# Designing an antibody against a Prevotellaceae amidase

An arginine on a loop of the target, an N-acetylmuramoyl-L-alanine amidase from Prevotellaceae, forms salt bridges with both the VH and VL chains of the starting antibody Fv. All structures here, and the effect of every substitution, are computed rather than measured.

Target sequence: MRQSQYMSANDIKYLVLHCSASRCNEDYSVEQLRRDHKARGFYDIGYHFYIRKDGTMTQHRMLLEVGAHARPYNRCSIGICYEGGLDEQGKPCNTMTTEQETRLIDLFRNLKILFPKAKIVGHRDLPGTTPKECPCLDTGSWAAHHHLD

Starting design: VH: QVQLVESGGGVVRPGRSLRLSCAASGFTLGYFSFNWVRQAPGKGLEWVAYINRDGNEKYYRDSVKGRFTISRDDSKNTLYLQMNSLRTEDTAVYYCARPAPDDGGGDGDTNILDVWGLGTTVTVSS VL: DIVMTQSPLSLSVTPGEPASISCRSSQSLYEKKRLNLLDWYLQKPGHSPQLLIYLAEYRESGVPDRFSGSGSGTEYTLKISRVEAEDVGVYYCMQAKEVRVTFGQGTKLEIK

Here is the predicted structure of the unmutated complex.
């Protein structure tokens, strides 16, 4: 049956940036994301937030609900995913649009207020996880550039 | 619920063949690699065979190489182990096992075996 | 193949007391991006194996916090802070570094 689990605010150590690993010239809708995550055996979309190329944001897990986005760290993190991460040829690339960036800066700023000790990291920055390139950008440099740390 | 169910075990004489099946439910087989692991009566766990997600890489323990063939049919959500030229030392409970999924957008596989089937018993005796 | 060696092979514990199981590998299981690729499984009597600990120290969902794992490189330990009757079974370490996974011999835990 459904097995939603929750964390305390003090458990949150990471704010983890992901990409959907989709091509910048294709749409990867919320419904397709849900279908793909369910096919992997997840209850529903594993990210807390998903940001479309036009900057539209949707929330899929309560802030303190345990996600399914970075296995060793799911119980201590918030997962934030932007649509994209691959160029038109399917190569890893920073495809973040201006609209996505504006939304993500605002979201991370608010999350840092709620979880001031949490570190902003990329999926690929977390040892023990398996992504090769996700989120297809240098998250630490991006966050520092925008004064989010 | 995510589940694996094996079938096709039985009692056979040495030199005969059996085909084991492992039916997956609650997830799509095509996203995962798979393993067969066996356990002889009163003994420990012993890896038998592996097949990757695409089905183009297969590995076997030396004692079964050439006799056993692992395969998958993603359209039927089912994994197979064809066991030929069976020997008494192949007597065991056979489990299929799924590696833990990579959470989120990663493409990597793990070898962490988080879902195991119930097992099917193969007895090879004269 | 990577050889996994467990000790002890059998352990008899008074309820409420701690237990400790060691596992050694013939080569390092550490990788910088993947950490220590050592997992622990419990097989309760009459059941299939179940995952307890992965990456040497992370508890699988639903595993009580009295179970803990530690170690690095070639040496690993599973600890139970207070053994309960439901903990009876055979414990296996497994290297997850290679797709050709290999198990320790198993440690049978019994209640004294």
């Amino acid at each position: 049956m459904r097995q939603s689990q929750y964390m305390s605010a003090n458990d949150i150590k990471y704010l983890v940036l992901h990409c959907s690993a989709s091509r910048c010239n294709e749409d990867y809708s919320v419904e397709q994301l849900r279908r793909d995550h369910k096919a992997r055996g997840f209850y529903d979309i594993g990210y807390h937030f998903y940001i479309r190329k036009d900057g539209t944001m949707t929330q899929h897990r309560m802030l303190l609900e345990v996600g399914a986005h970075a296995r060793p760290y799911n119980r201590c993190s918030i997962g934030i995913c932007y649509e994209g991460g691959l160029d038109e040829q399917g190569k890893p690339c920073n495809t973040m649009t201006t609209e996505q960036e504006t939304r993500l800066i605002d979201l991370f700023r608010n999350l840092k207020i709620l979880f001031p000790k949490a570190k902003i990291v990329g999926h690929r920055d977390l040892p023990g996880t398996t992504p090769k390139e996700c989120p297809c950008l240098d998250t630490g440099s991006w966050a520092a550039h925008h004064h989010l740390d | 619920q995510v589940q694996l169910v094996e079938s096709g075990g039985g009692v056979v004489r040495p030199g005969r063949s059996l085909r084991l099946s492992c039916a997956a439910s609650g997830f799509t087989l095509g996203y995962f690699s798979f393993n067969w692991v066996r356990q002889a009566p009163g003994k420990g766990l012993e890896w038998v065979a592996y097949i990757n997600r695409d089905g183009n890489e297969k590995y076997y323990r030396d004692s079964v190489k050439g006799r056993f063939t692992i395969s998958r049919d993603d359209s039927k959500n089912t994994l197979y182990l064809q066991m030929n030229s069976l020997r008494t030392e192949d007597t065991a409970v056979y489990y299929c096992a799924r590696p833990a999924p990579d959470d989120g957008g990663g493409d990597g596989d793990t070898n962490i075996l988080d879902v195991w089937g119930l097992g099917t018993t193969v007895t090879v005796s004269s | 193949d990577i050889v996994m060696t467990q000790s002890p092979l059998s352990l008899s514990v008074t309820p409420g007391e701690p237990a400790s199981i060691s596992c050694r590998s013939s080569q390092s299981l550490y990788e910088k991006k993947r950490l220590n690729l050592l997992d622990w499984y419990l097989q309760k009597p009459g059941h299939s194996p179940q995952l307890l600990i992965y990456l040497a120290e992370y508890r699988e969902s639903g595993v009580p916090d009295r179970f803990s794992g530690s170690g690095s490189g070639t040496e690993y330990t599973l600890k139970i802070s207070r053994v309960e009757a439901e903990d009876v079974g055979v414990y296996y370490c497994m290297q997850a570094k290679e797709v050709r996974v290999t198990f320790g011999q198993g440690t049978k835990l019994e209640i004294k």

Numbering is sequential along each chain. Binder residues carry the label VH or VL, and unlabelled residues belong to the target. Each candidate is compared with the running best, initially the starting design.

## CDR-H3 and the edge of CDR-L1

Is VH G104P predicted to compromise binding?

Result: No, predicted binding is about the same. The CDR-H3 glycine only grazes target H37, R40, F42, Y47, A68 and H69. Proline rests against all but R40 and makes a backbone hydrogen bond to Y47. VH D103 gains bonds to R40 and H123, while VH A100 leaves R71. The added contact brings no clear benefit, and glycine stays.

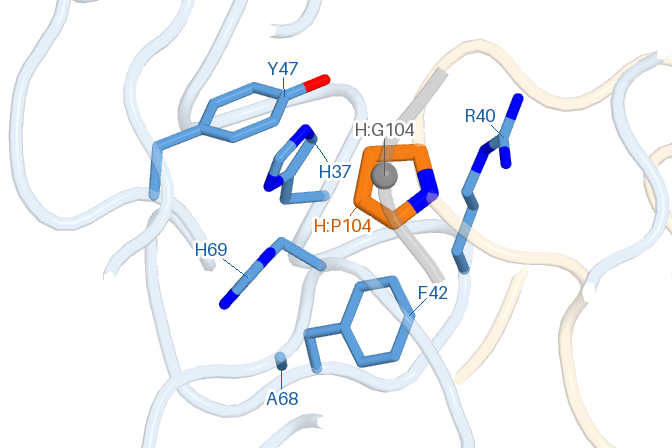
VH G104P is shown with the old residue in gray, the new in orange, and target H37, R40, F42, Y47, A68 and H69 in blue. Dashes in these pictures mark polar contacts in a single prediction; the text counts only contacts that most of the models share.

Is the VL K32D candidate predicted to bind more strongly?

Result: No, it is predicted to bind far more weakly, and it cannot be placed reliably on the target. The CDR-L1 lysine merely brushes P127, which does not explain so large a loss. Charge reversal may be responsible. Lysine stays.

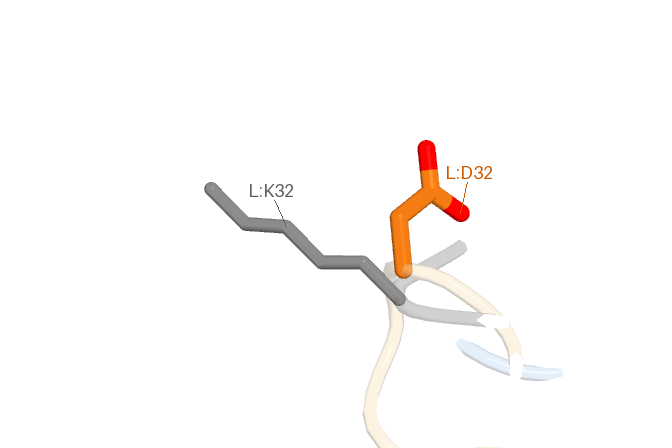
VL K32D is shown with no target residue near enough to draw.

Is VH G104N deleterious to modelled binding?

Result: No, it is about neutral. Asparagine replaces glycine's glancing contacts with hydrogen bonds to H18 and Y47 and packing against Y47. These may only repay the cost of burying a polar group. The running best is unchanged.

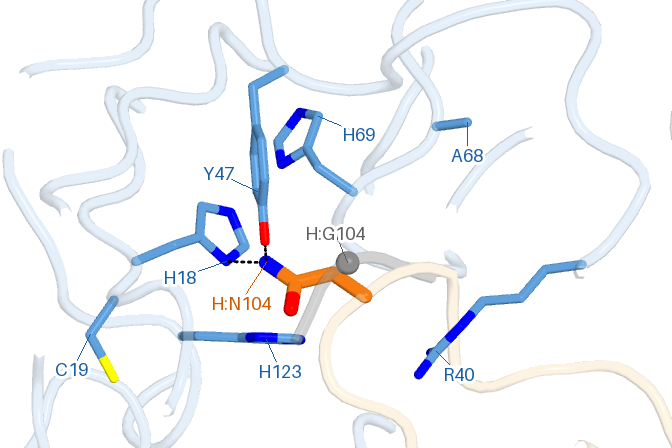
VH G104N is shown with target H18, C19, R40, Y47, A68, H69 and H123.

Should I prioritize VH D102H when choosing binders to make?

Result: There is no particular reason to; predicted binding hardly changes. Aspartate's hydrogen bond to T130 gives way to one from the histidine backbone to R40, and VL K33 gains a bond to the R124 backbone. The exchange seems even, and aspartate stays.

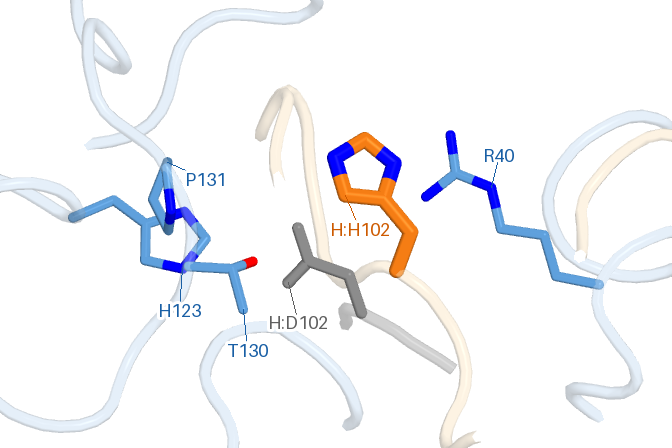
VH D102H is shown with target R40, H123, T130 and P131.

Does VH D103L compromise predicted binding?

Result: Yes, severely, and no dependable binding arrangement emerges. The aspartate nestles against F42 and the stretch from A68 to R71, hydrogen bonding to N74 and the R71 backbone. Leucine is similarly branched but nonpolar, so the missing polar contacts are a likely cause. Aspartate is kept.

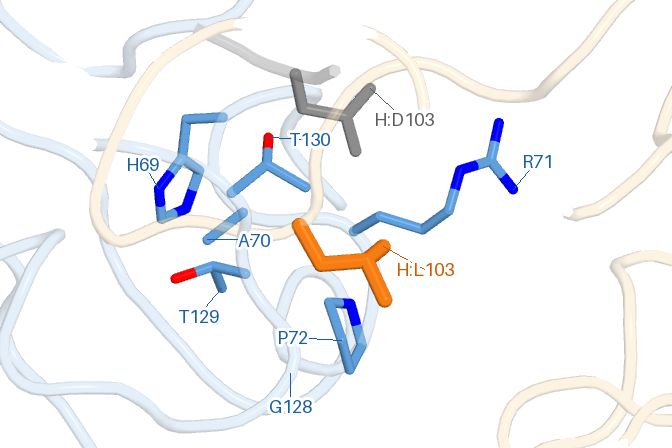
VH D103L is shown with target H69, A70, R71, P72, G128, T129 and T130.

## CDR-L2 beside target P72 and G128

Is the VL Y58F candidate expected to bind more strongly?

Result: Yes, predicted binding is stronger, and it becomes the running best. The ring lies against P72 with or without its hydroxyl. Elsewhere, VL K33 gains hydrogen bonds to the backbones of R124 and P131, and VL L55 loses contact with P72. A plain hydrophobic ring may suit proline better, or the benefit may come through a small shift of VL.

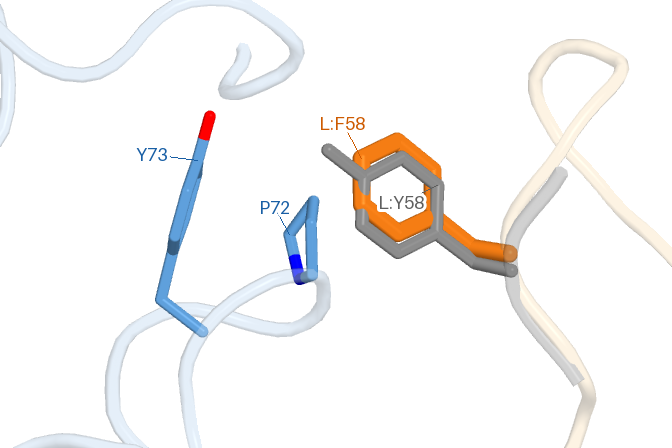
VL Y58F is shown with target P72 and Y73.

Is VL F58W deleterious to predicted binding?

Result: Yes, highly so. Phenylalanine sits against P72, whereas the tryptophan candidate has no trustworthy placement. Since tyrosine and phenylalanine both fit, the larger indole is probably too bulky. Phenylalanine remains.

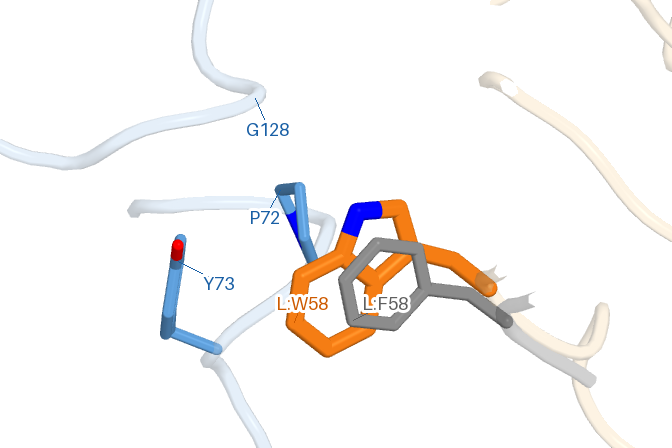
VL F58W is shown with target P72, Y73 and G128.

Should I prioritize VL L55H?

Result: No, set it aside; predicted binding falls. Leucine packs against G128, while histidine hydrogen bonds to its backbone. Other contacts appear, including VL F58 on G128, but VH Y31 leaves R40, VH D102 leaves P131, and VL K33 loses its bond to the T129 backbone. The new bond apparently fails to offset this rearrangement.

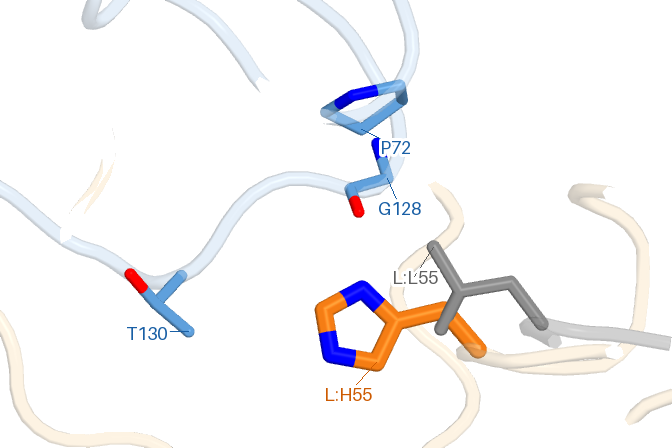
VL L55H is shown with target P72, G128 and T130.

Does VL L55D compromise modelled binding?

Result: Yes, greatly, leaving the arrangement of the complex uncertain. Aspartate would put a charge where leucine meets G128, probably an expensive place to shed water. Together with the histidine result, this suggests a preference for a nonpolar side chain. Leucine stays.

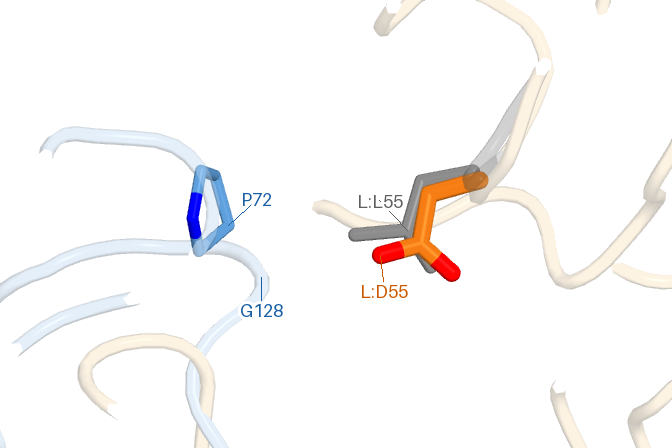
VL L55D is shown with target P72 and G128.

## The CDR-H3 glycines and CDR-H1

Is the VH G105N candidate predicted to bind more strongly?

Result: Yes, modelled binding strengthens, and the substitution joins VL Y58F in the running best. Glycine scarcely reaches R40 and Y47. Asparagine packs against S20 and Y47 and hydrogen bonds to Y28, H37, Y47 and the S20 backbone, while its own backbone bonds to R40 and Y47. An amide both donates and accepts hydrogen bonds, which plausibly suits this polar pocket.

The neighbors adjust too. The backbones of VH G104 and VH G106 gain bonds to R40, and VH G104 trades a bond to Y47 for one to the A68 backbone.

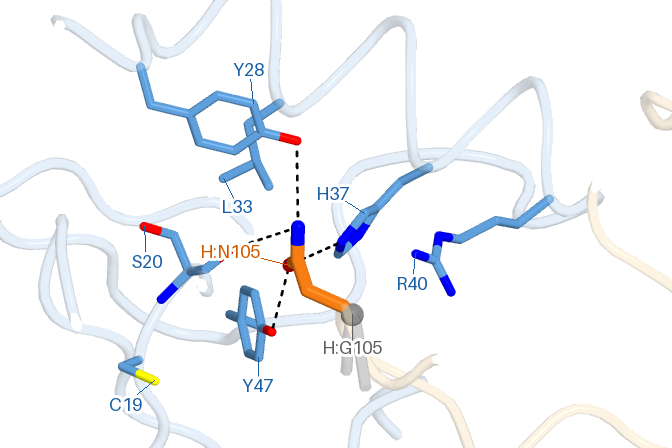
VH G105N is shown with target C19, S20, Y28, L33, H37, R40 and Y47.

Is VH G104P, now beside VH N105, deleterious to predicted binding?

Result: Yes, here it is deleterious. Proline keeps the backbone bond to R40 and packs against H37, F42 and H69, but the bond to A68 disappears, consistent with proline's lack of an amide hydrogen. VH D103 gains contact with H123 but loses its packing against A68, H69 and R71. The earlier tolerance may reflect a more loosely held loop with less to lose. Glycine stays.

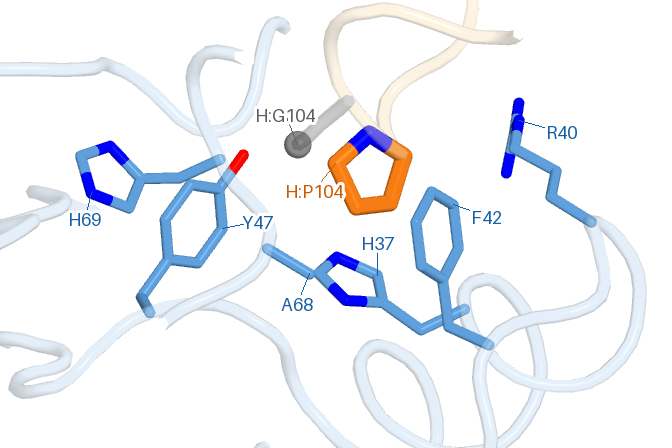
VH G104P is shown with target H37, R40, F42, Y47, A68 and H69.

Does VH F34M deserve priority?

Result: Not particularly; expected binding is about the same. Neither side chain at this CDR-H1 position makes lasting contact with the target, and methionine presumably serves as an adequate hydrophobic replacement within VH. It is not carried forward.

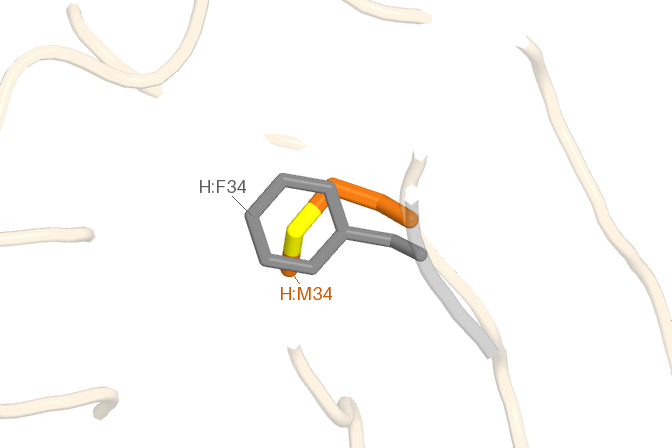
VH F34M is shown with no target residue near enough to draw.

## CDR-L1 and the VL framework

Does VL R34T compromise predicted binding?

Result: Yes, it does. Arginine hydrogen bonds to the G128 backbone and lies against T130, while threonine only skims G128. The shorter side chain probably cannot span the gap, and arginine is retained.

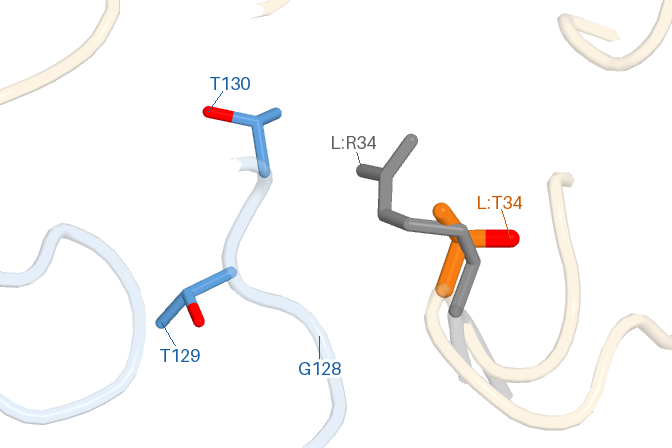
VL R34T is shown with target G128, T129 and T130.

Is the VL K33Y candidate expected to bind more strongly?

Result: No, predicted binding is far weaker. Lysine bonds to the backbones of R124, L126 and T129 and to the T129 side chain, while its main chain pairs with that of G128. Tyrosine simply leans on P127, and VL R34 also loses its bond to G128. A new salt bridge from VH D102 to target K132 does not compensate. An aromatic ring seems a poor replacement for an ammonium group among backbone carbonyls, and lysine stays.

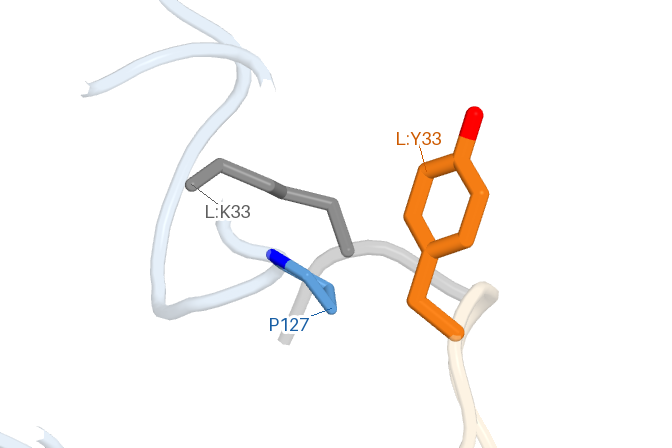
VL K33Y is shown with target P127.

Is VL Y54W deleterious to modelled binding?

Result: Yes, strongly. Tryptophan at this framework position still packs against R71 and P72 but loses tyrosine's hydrogen bond to the R71 backbone. VH N105 also shifts, giving up bonds to S20, Y28 and H37 for contacts with C19, A21 and C134. The larger ring may disturb how the whole Fv sits. Tyrosine is kept.

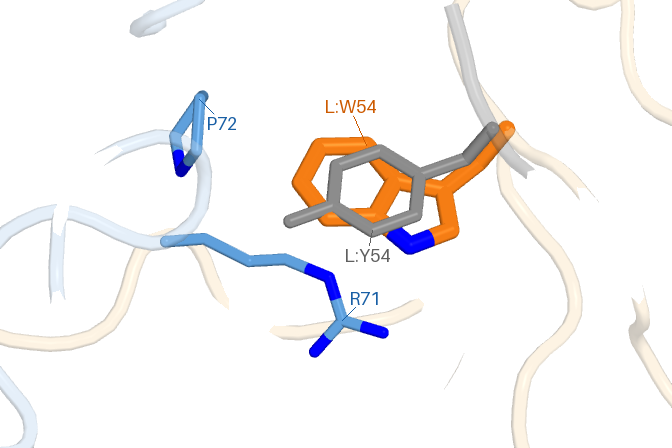
VL Y54W is shown with target R71 and P72.

## The whole interface

The overall best design carries VL Y58F and VH G105N, and is predicted to bind far better than the start.

Final design: VH: QVQLVESGGGVVRPGRSLRLSCAASGFTLGYFSFNWVRQAPGKGLEWVAYINRDGNEKYYRDSVKGRFTISRDDSKNTLYLQMNSLRTEDTAVYYCARPAPDDGNGDGDTNILDVWGLGTTVTVSS VL: DIVMTQSPLSLSVTPGEPASISCRSSQSLYEKKRLNLLDWYLQKPGHSPQLLIYLAEFRESGVPDRFSGSGSGTEYTLKISRVEAEDVGVYYCMQAKEVRVTFGQGTKLEIK

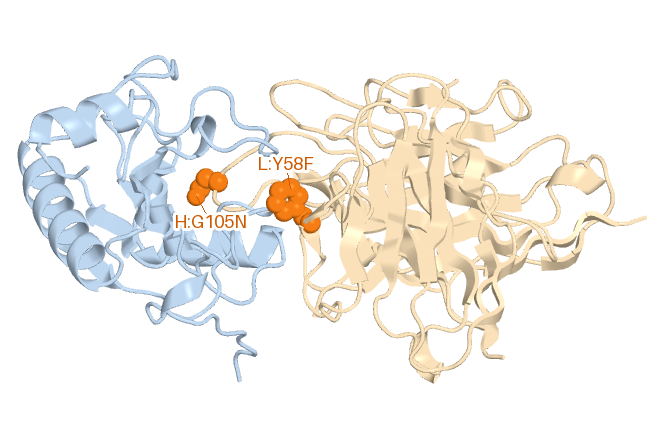
The final complex is shown with the target in pale blue, the binder in pale orange, and the side chains from VL Y58F and VH G105N as orange spheres.

In CDR-H3, the predictions favor compact polar side chains: VH D103 bonding to target N74, and VH N105 among S20, Y28, H37 and Y47, with a flexible VH G104 between them. Along the target backbone from R124 to T130, they favor the long, positive hydrogen bond donors VL K33 and VL R34.

Around target R71 and P72, the preferred rings are tyrosine at VL 54 and phenylalanine at VL 58, with nonpolar VL L55 against G128. VH D114 and VL E60 keep their salt bridges to R71, although no candidate tests them.

The predictions argue against tryptophan at VL 54 or 58, histidine or aspartate at VL 55, aspartate at VL 32, tyrosine at VL 33, threonine at VL 34, leucine at VH 103, and proline at VH 104 once VH N105 is present.